Target, the molybdopterin synthase sulfur carrier subunit from Pseudomonadota: MARVILTRSFADLYAKGQVEHDVPGLRVRHLVRVLDERFPGIGRYLEDGVAVAIDGVMHQNAFLEEVGLNSEVCFMPAIEGG

Starting binder, a 120-residue nanobody: EVQLVESGGGLVQPGGSLTLSCAASGSISNLDADAWYRQAPGKKRELVAGILDGGFAAYMDSVKGRFTISRDNAKNSVYLQMNSLRAEDTAVYYCAAQDVDPFGPRYTYWGQGTLVTVSS

Backbone model:
């Protein structure tokens, strides 16, 4: 399972205060769908306005990026537009 | 409002090291994320490194393994340790911080920048 990490404010608002999640999936988009099933409505916010880091490396077009079985995936705010 | 002031830039030879500091006028423990951006002459600003309030850090691929971002909440400061510097790292480096509120406006705070020049 991938280890998904959210910001504290985002977790408090959408994920019942849970910052870290174990999520099955082979690509970032699969992780987003599983999280949206667990927390209806969260998926839209994870798809827009965020930067995604996989194993400590930031990706611009992360939605289709592959994740490893034990990858760490962080959804970070997009501080700079673009 | 948070005000950010960068320091630590300068002239360094290739292979050298610098530590950038970003001092905050407000408490950075209340912010979701902090980041370092850079802008080289004639290029657009790019995200270099980011760190979440829980301490998780991420880097652009070209600096990973050479740069380390960190926070020190007691000193209200964010740092960028830059090692193995290359000429392409020459840029003005900006500290940024963001408070994210999905029910209200997002706030992004920027410093004025500190120049790093890598040249022999």
């Amino acid at each position: 399972m991938a280890r998904v990490i959210l910001t504290r404010s985002f977790a408090d608002l959408y994920a019942k205060g849970q910052v870290e999640h174990d999520v099955p999936g082979l690509r970032v988009r699969h992780l987003v769908r599983v999280l949206d099933e667990r927390f209806p409505g969260i998926g839209r916010y994870l798809e827009d306005g965020v930067a995604v880091a996989i194993d400590g490396v930031m990706h611009q077009n992360a939605f289709l990026e592959e994740v490893g079985l034990n990858s760490e995936v962080c959804f970070m705010p997009a501080i700079e537009g673009g | 409002e948070v005000q950010l002031v960068e320091s630590g830039g300068g002239l360094v030879q290739p292979g050298g090291s610098l530590t950038l500091s970003c001092a905050a006028s407000g408490s950075i423990s209340n912010l979701d994320a902090d980041a370092w951006y850079r802008q080289a002459p004639g290029k657009k600003r790019e995200l270099v490194a980011g760190i979440l309030d829980g301490g998780f850090a991420a880097y652009m691929d070209s600096v990973k393994g050479r740069f380390t971002i960190s926070r020190d909440n007691a000193k209200n400061s964010v740092y960028l340790q830059m090692n193995s510097l290359r000429a392409e790292d020459t840029a003005v480096y900006y500290c940024a911080a963001q408070d994210v509120d999905p029910f209200g406006p997002r706030y992004t705070y920027w410093g004025q920048g500190t120049l790093v020049t890598v040249s022999s």

Residues are numbered sequentially along each chain, not by an antibody scheme. All structures and outcomes came from computation, and none was measured in an assay.

The site spanned a helix, strands and loops of the target. Binder Asp32, in CDR1, met target Thr7 and Ser9 at the start of the helix. CDR2 covered the strands and paired its backbone with target loop residues Gly56 and Met58. CDR3 and framework side chains surrounded Ile79, near the target's C terminus.

## Trial 1

Introducing F56G was predicted to lower binding sharply, and the starting sequence remained the working design. In CDR2, Phe56 had covered Arg3, Ile5, Glu20 and Glu72 on the target's strands. With glycine, no reliable complex was modelled, suggesting that the ring supplied important packing.

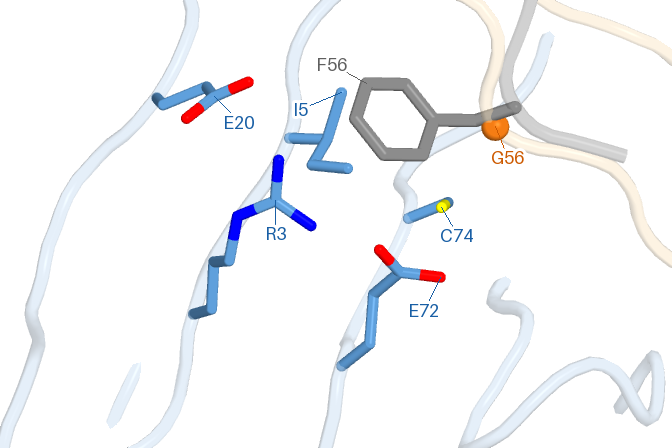
F56G near target Arg3, Ile5, Glu20 and Glu72, with the old side chain gray, the new residue orange and target residues blue. These views use one predicted model apiece and draw its polar contacts as dashes; the text counts only contacts that most of the models share.

## Trial 2

According to the model, P102W likely enhanced binding, and it was carried forward. In CDR3, Pro102 had touched target Leu13, whereas tryptophan met Phe10, plausibly a favorable aromatic pairing. Binder Tyr37 gained a hydrogen bond to the target's Ala78 backbone, although it and binder Trp110 lost packing against target Ile79.

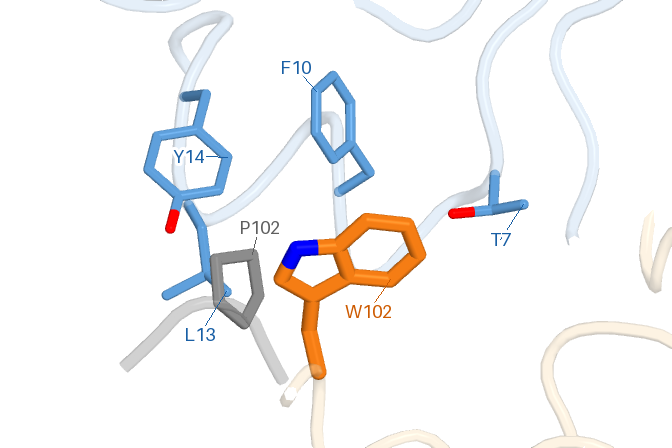
P102W near target Phe10 and Leu13, with the old binder laid onto the new pose.

## Trial 3

The binder with D32E was expected to bind about as avidly as the working design, which stayed unchanged. Glutamate preserved aspartate's contacts with target Thr7 and Ser9 and added a hydrogen bond to the Arg8 backbone. Binder Leu52 lost contact with Thr7, possibly offsetting that gain.

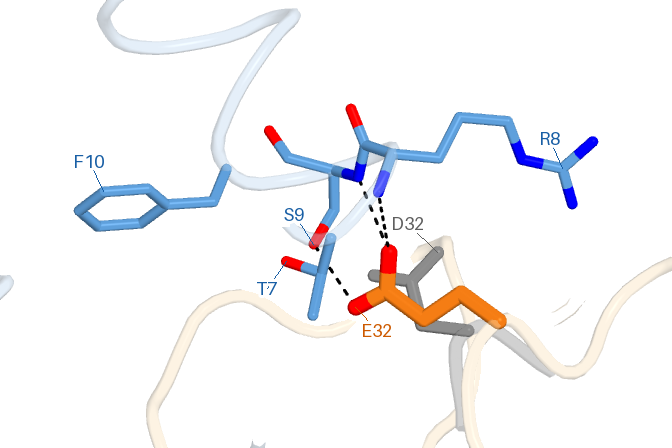
D32E beside target Thr7, Arg8 and Ser9.

## Trial 4

The D101Y form was predicted to grip the target about as tightly, and was not retained. Neither residue at this CDR3 position made a persistent target contact. Binder Tyr37 and Trp102 lost packing against target Glu80 and Phe10, respectively, without evident cost.

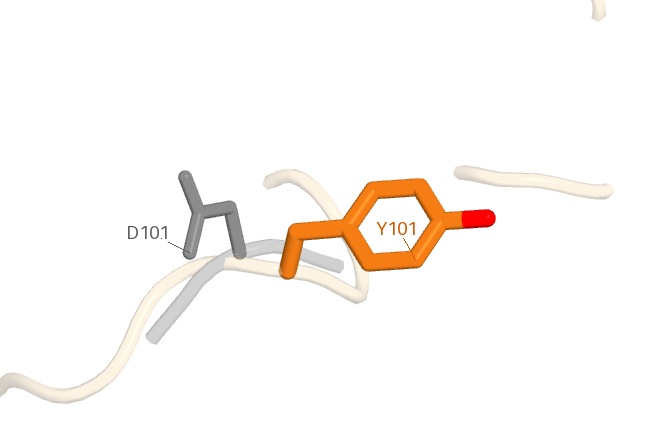
D101Y, with no target residue close enough to be drawn.

## Trial 5

With Y107D, the complex was predicted to form far less readily, and the replacement was dropped. Tyr107, in CDR3, had rested against target Pro77 and hydrogen-bonded to its backbone. Aspartate yielded no dependable binding geometry; a short, charged group was probably a poor substitute for a ring against proline.

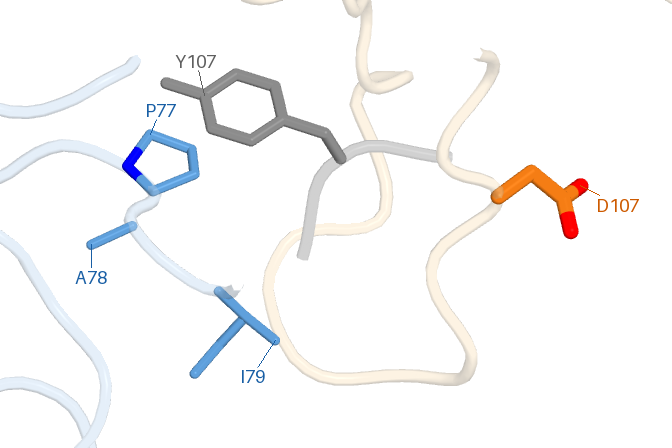
Y107D laid onto the earlier pose, beside target Pro77, Ala78 and Ile79.

## Trial 6

Introducing Q98F greatly lowered predicted binding, so glutamine stayed. Phenylalanine kept this CDR3 position's contact with target Pro77 and also reached Ile79. Despite further new packing elsewhere, binder Asp32 lost its hydrogen bonds to target Ser9, and binder Tyr37 its bond to target Ala78. The rigid ring may have disturbed this polar fit.

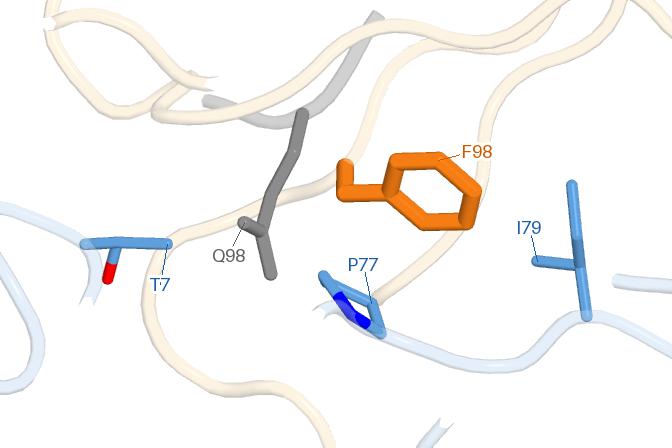
Q98F among target Thr7, Pro77 and Ile79.

## Trial 7

The model indicated that A58Q likely diminished binding, and it was set aside. Ala58, in CDR2, had fitted against target Gly56, Met58 and Met76. Glutamine exchanged Gly56 for Ala53 and Cys74, while binder Pro105 lost its backbone bond and packing with target Ile79. The longer, polar side chain may have fitted this largely nonpolar patch poorly.

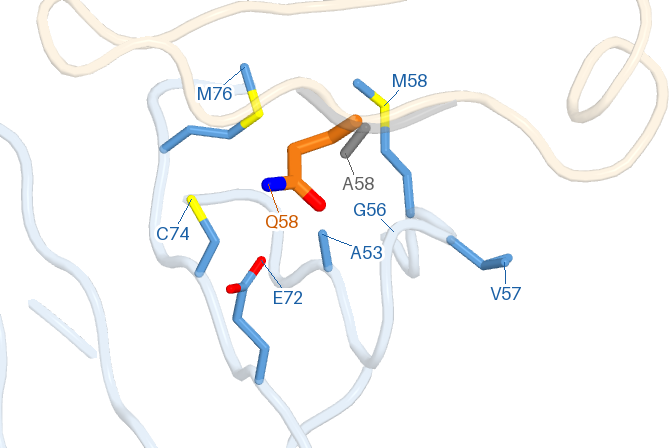
A58Q among target Ala53, Gly56, Met58, Cys74 and Met76.

## Trial 8

The binder with A58W was expected to bind far less avidly than the working design, and alanine was kept. The variant could not be placed reliably on the target. Together with the glutamine result, this suggested little spare room beside target Gly56, Met58 and Met76, even for a hydrophobic group.

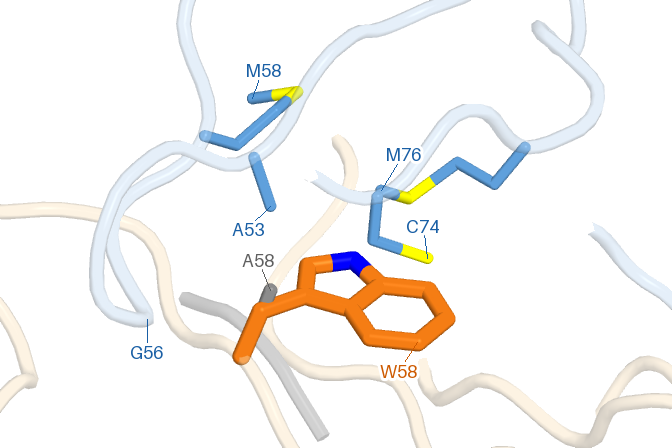
A58W beside target Gly56, Met58 and Met76.

## Trial 9

The Y107L form was predicted to grip far less tightly and was discarded. No credible bound arrangement emerged. Leucine lacks both the ring and the hydroxyl of tyrosine, so hydrophobicity alone appeared insufficient at target Pro77.

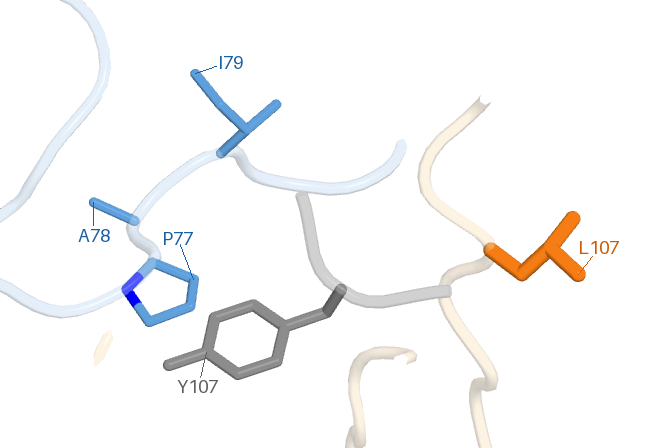
Y107L laid onto the earlier pose, near target Pro77, Ala78 and Ile79.

## Trial 10

With Q98K/W102M, the complex was predicted to form more readily, and both replacements entered the working design. Lys98 maintained glutamine's packing against target Pro77, whereas Met102 gave up target Phe10 and found no stable partner. Binder Val100 now met target Arg8 and Ser9, and binder Phe103 met target Leu13. CDR3 may have settled better against the helix, but neither replacement could be credited alone.

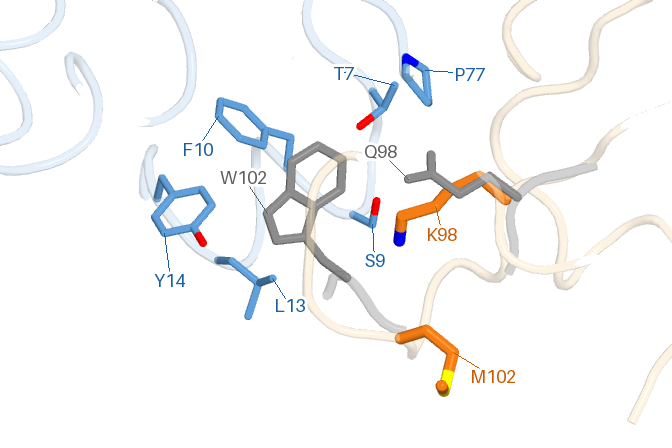
Q98K/W102M with target Ser9, Phe10, Leu13 and Pro77.

## Trial 11

Introducing Y59V/Y107P lowered predicted binding, and neither was kept. Val59, in CDR2, preserved tyrosine's backbone pairing with target Gly56 and Met58. Pro107 lost the contacts with target Pro77 and Ala78, the binder shifted, and its Pro105 no longer bonded to Ala78. This pointed to position 107 without isolating it.

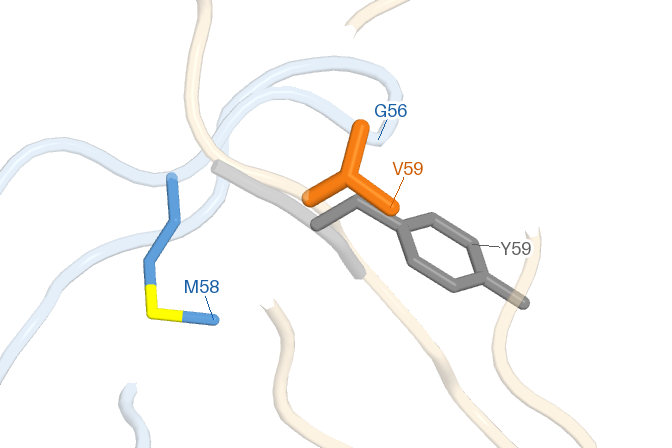
Y59V beside target Gly56 and Met58.

## Trial 12

According to the model, R106S/Y107R likely diminished binding severely, and the pair was dropped. Binder Arg106 had touched target Ile79, and Tyr107 had engaged target Pro77 and Ala78; neither new residue held a lasting contact. The binder moved, and its Asp32 lost the bond to the target's Ser9 backbone, suggesting disruption beyond CDR3.

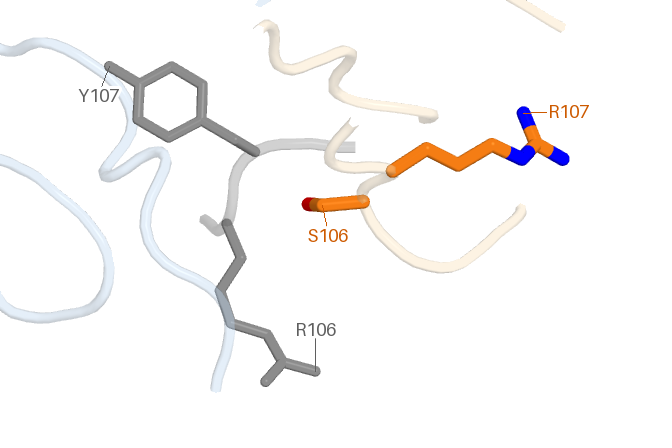
R106S/Y107R, with the old binder laid onto the new pose and no target residue near enough to draw.

## Trial 13

The binder with V100I/R106S was expected to bind about as avidly as the working design and was not adopted. Ile100 still lay against target Arg8 and Ser9, and Ser106 against target Ile79. Tolerance of serine here implicated Y107R in the preceding loss.

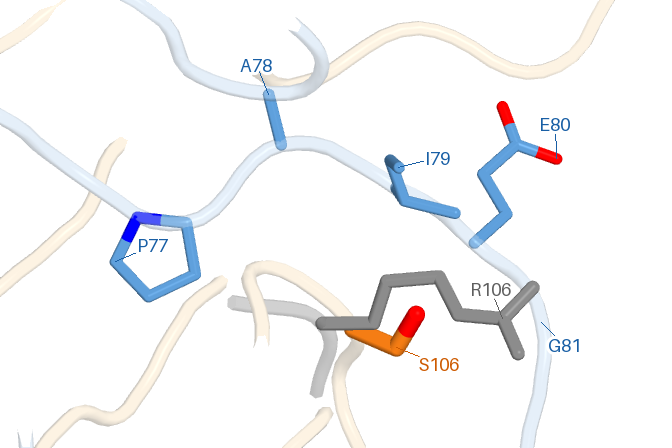
R106S near target Ala78, Ile79 and Glu80.

## Trial 14

The D32E form, now made with Lys98 and Met102 present, was predicted to grip more tightly and became the working design. Here aspartate had hydrogen-bonded to target Arg8 and Ser9 without close packing. Glutamate kept those bonds and added packing against Thr7 and Ser9, while binder Phe103 gained target Phe10. The extra methylene perhaps restored contact that aspartate had still provided in trial 3.

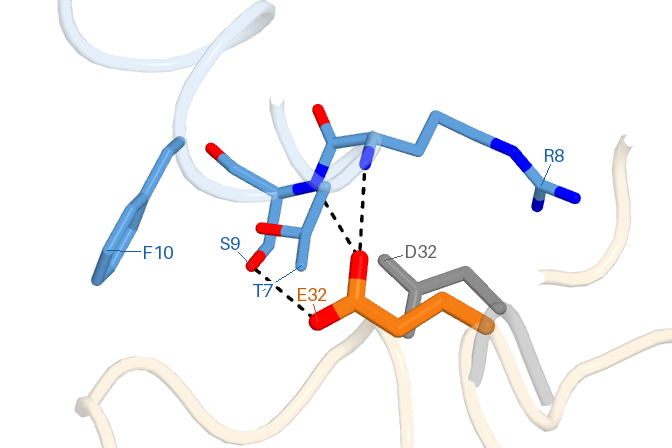
D32E with target Thr7, Arg8, Ser9 and Phe10.

## Trial 15

With Y59I/R106Y, the complex was predicted to form less readily, and both were discarded. Ile59 retained the backbone pairing with target Gly56 and Met58. Tyr106 still touched target Glu80 but, being neutral, lost arginine's salt bridge to it. Binder Phe56 also lost target Arg3, and binder Lys64 its bond to target Asp55, so the cause was not isolated.

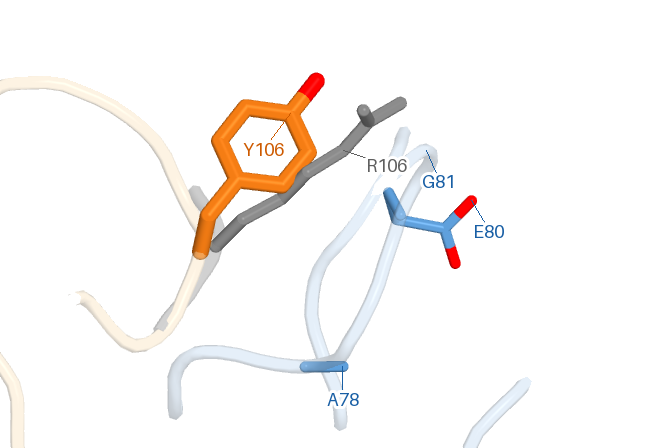
R106Y beside target Ala78, Glu80 and Gly81.

## Trial 16

Introducing Y107I lowered predicted binding, so tyrosine remained. Isoleucine formed a backbone hydrogen bond with target Ala78 but lost tyrosine's packing and its bond to target Pro77. Binder Phe103 also parted from target Phe10 and Tyr14, suggesting that Tyr107 helped to position CDR3.

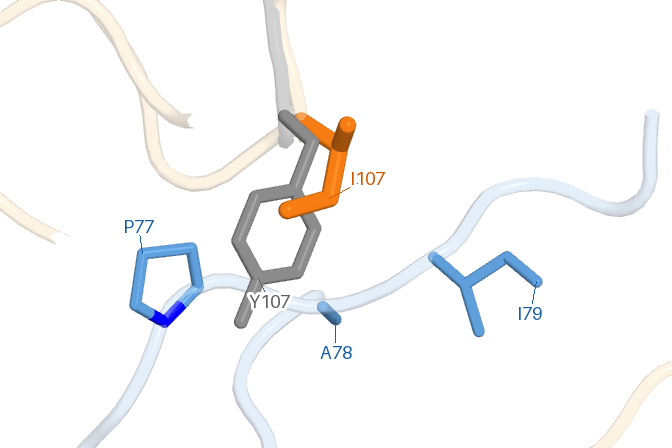
Y107I beside target Pro77, Ala78 and Ile79.

## Trial 17

The model indicated that S29F/Y107S likely diminished binding greatly, and neither was retained. In CDR1, Ser29 had only grazed target Arg8, and Phe29 made no consistent contact. Ser107 lost target Pro77 and Ala78, and in the shifted complex binder Glu32 lost its bonds to the target's Arg8 and Ser9 backbone. Earlier results made removal of tyrosine the likelier cause.

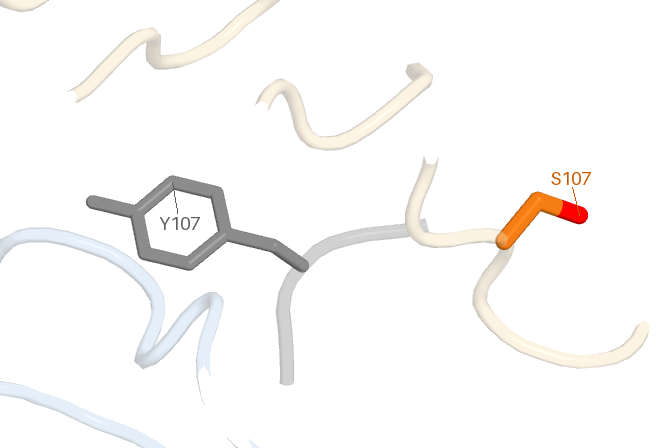
Y107S, with the old binder laid onto the new pose and no target residue within drawing range.

## Trial 18

The V100I form was predicted to grip about as tightly, and valine was kept. Both side chains lay against target Arg8 and Ser9, so the added carbon apparently offered little. Binder Arg106 traded its salt bridge with target Glu80 for a hydrogen bond to the Gly81 backbone.

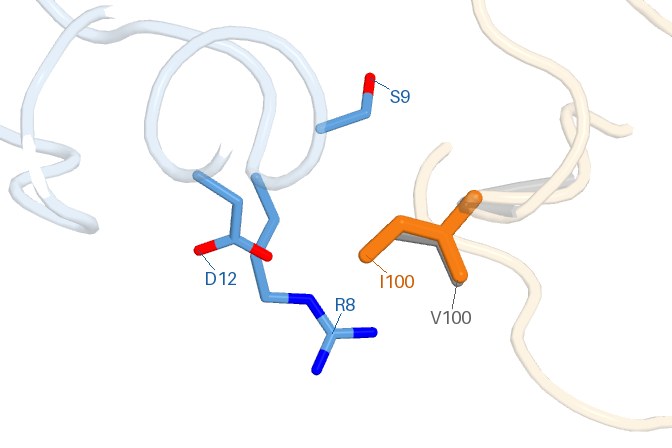
V100I near target Arg8, Ser9 and Asp12.

## Final design and site preferences

The best design carried D32E/Q98K/P102M and was predicted to bind far better than the starting nanobody, with a confidently modelled interface.

Final sequence: EVQLVESGGGLVQPGGSLTLSCAASGSISNLEADAWYRQAPGKKRELVAGILDGGFAAYMDSVKGRFTISRDNAKNSVYLQMNSLRAEDTAVYYCAAKDVDMFGPRYTYWGQGTLVTVSS

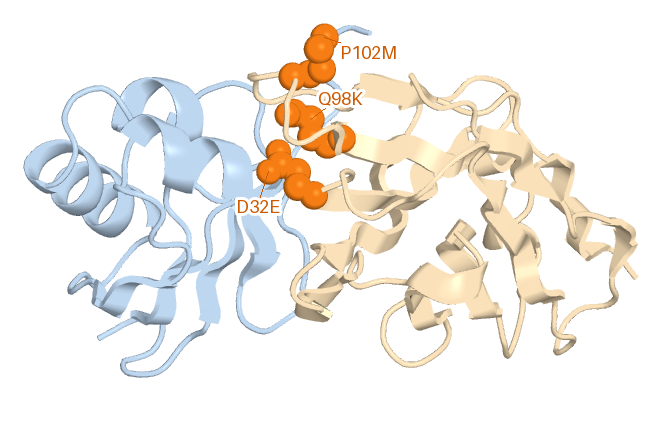
The final complex, with the target pale blue, the binder pale orange and side chains that differ from the start as orange spheres.

At the target's helix, the predictions favored binder Glu32 for hydrogen bonding and packing, once Lys98 and Met102 were present together. Valine or isoleucine suited binder position 100, while binder Phe103, never itself replaced, engaged target Phe10, Leu13, Tyr14 and Tyr45.

Across the strands and adjoining loop, they favored a broad ring at binder position 56, a small side chain at 58 and backbone pairing at 59. At the C-terminal loop, they favored binder Tyr107 against target Pro77 and Ala78. Binder Arg106 complemented target Glu80, although that salt bridge appeared dispensable.

The changes to avoid in the binder, on these predictions, were stripping the side chain from position 56, enlarging Ala58, placing phenylalanine at 98 and replacing Tyr107, for which every variant tried fared worse.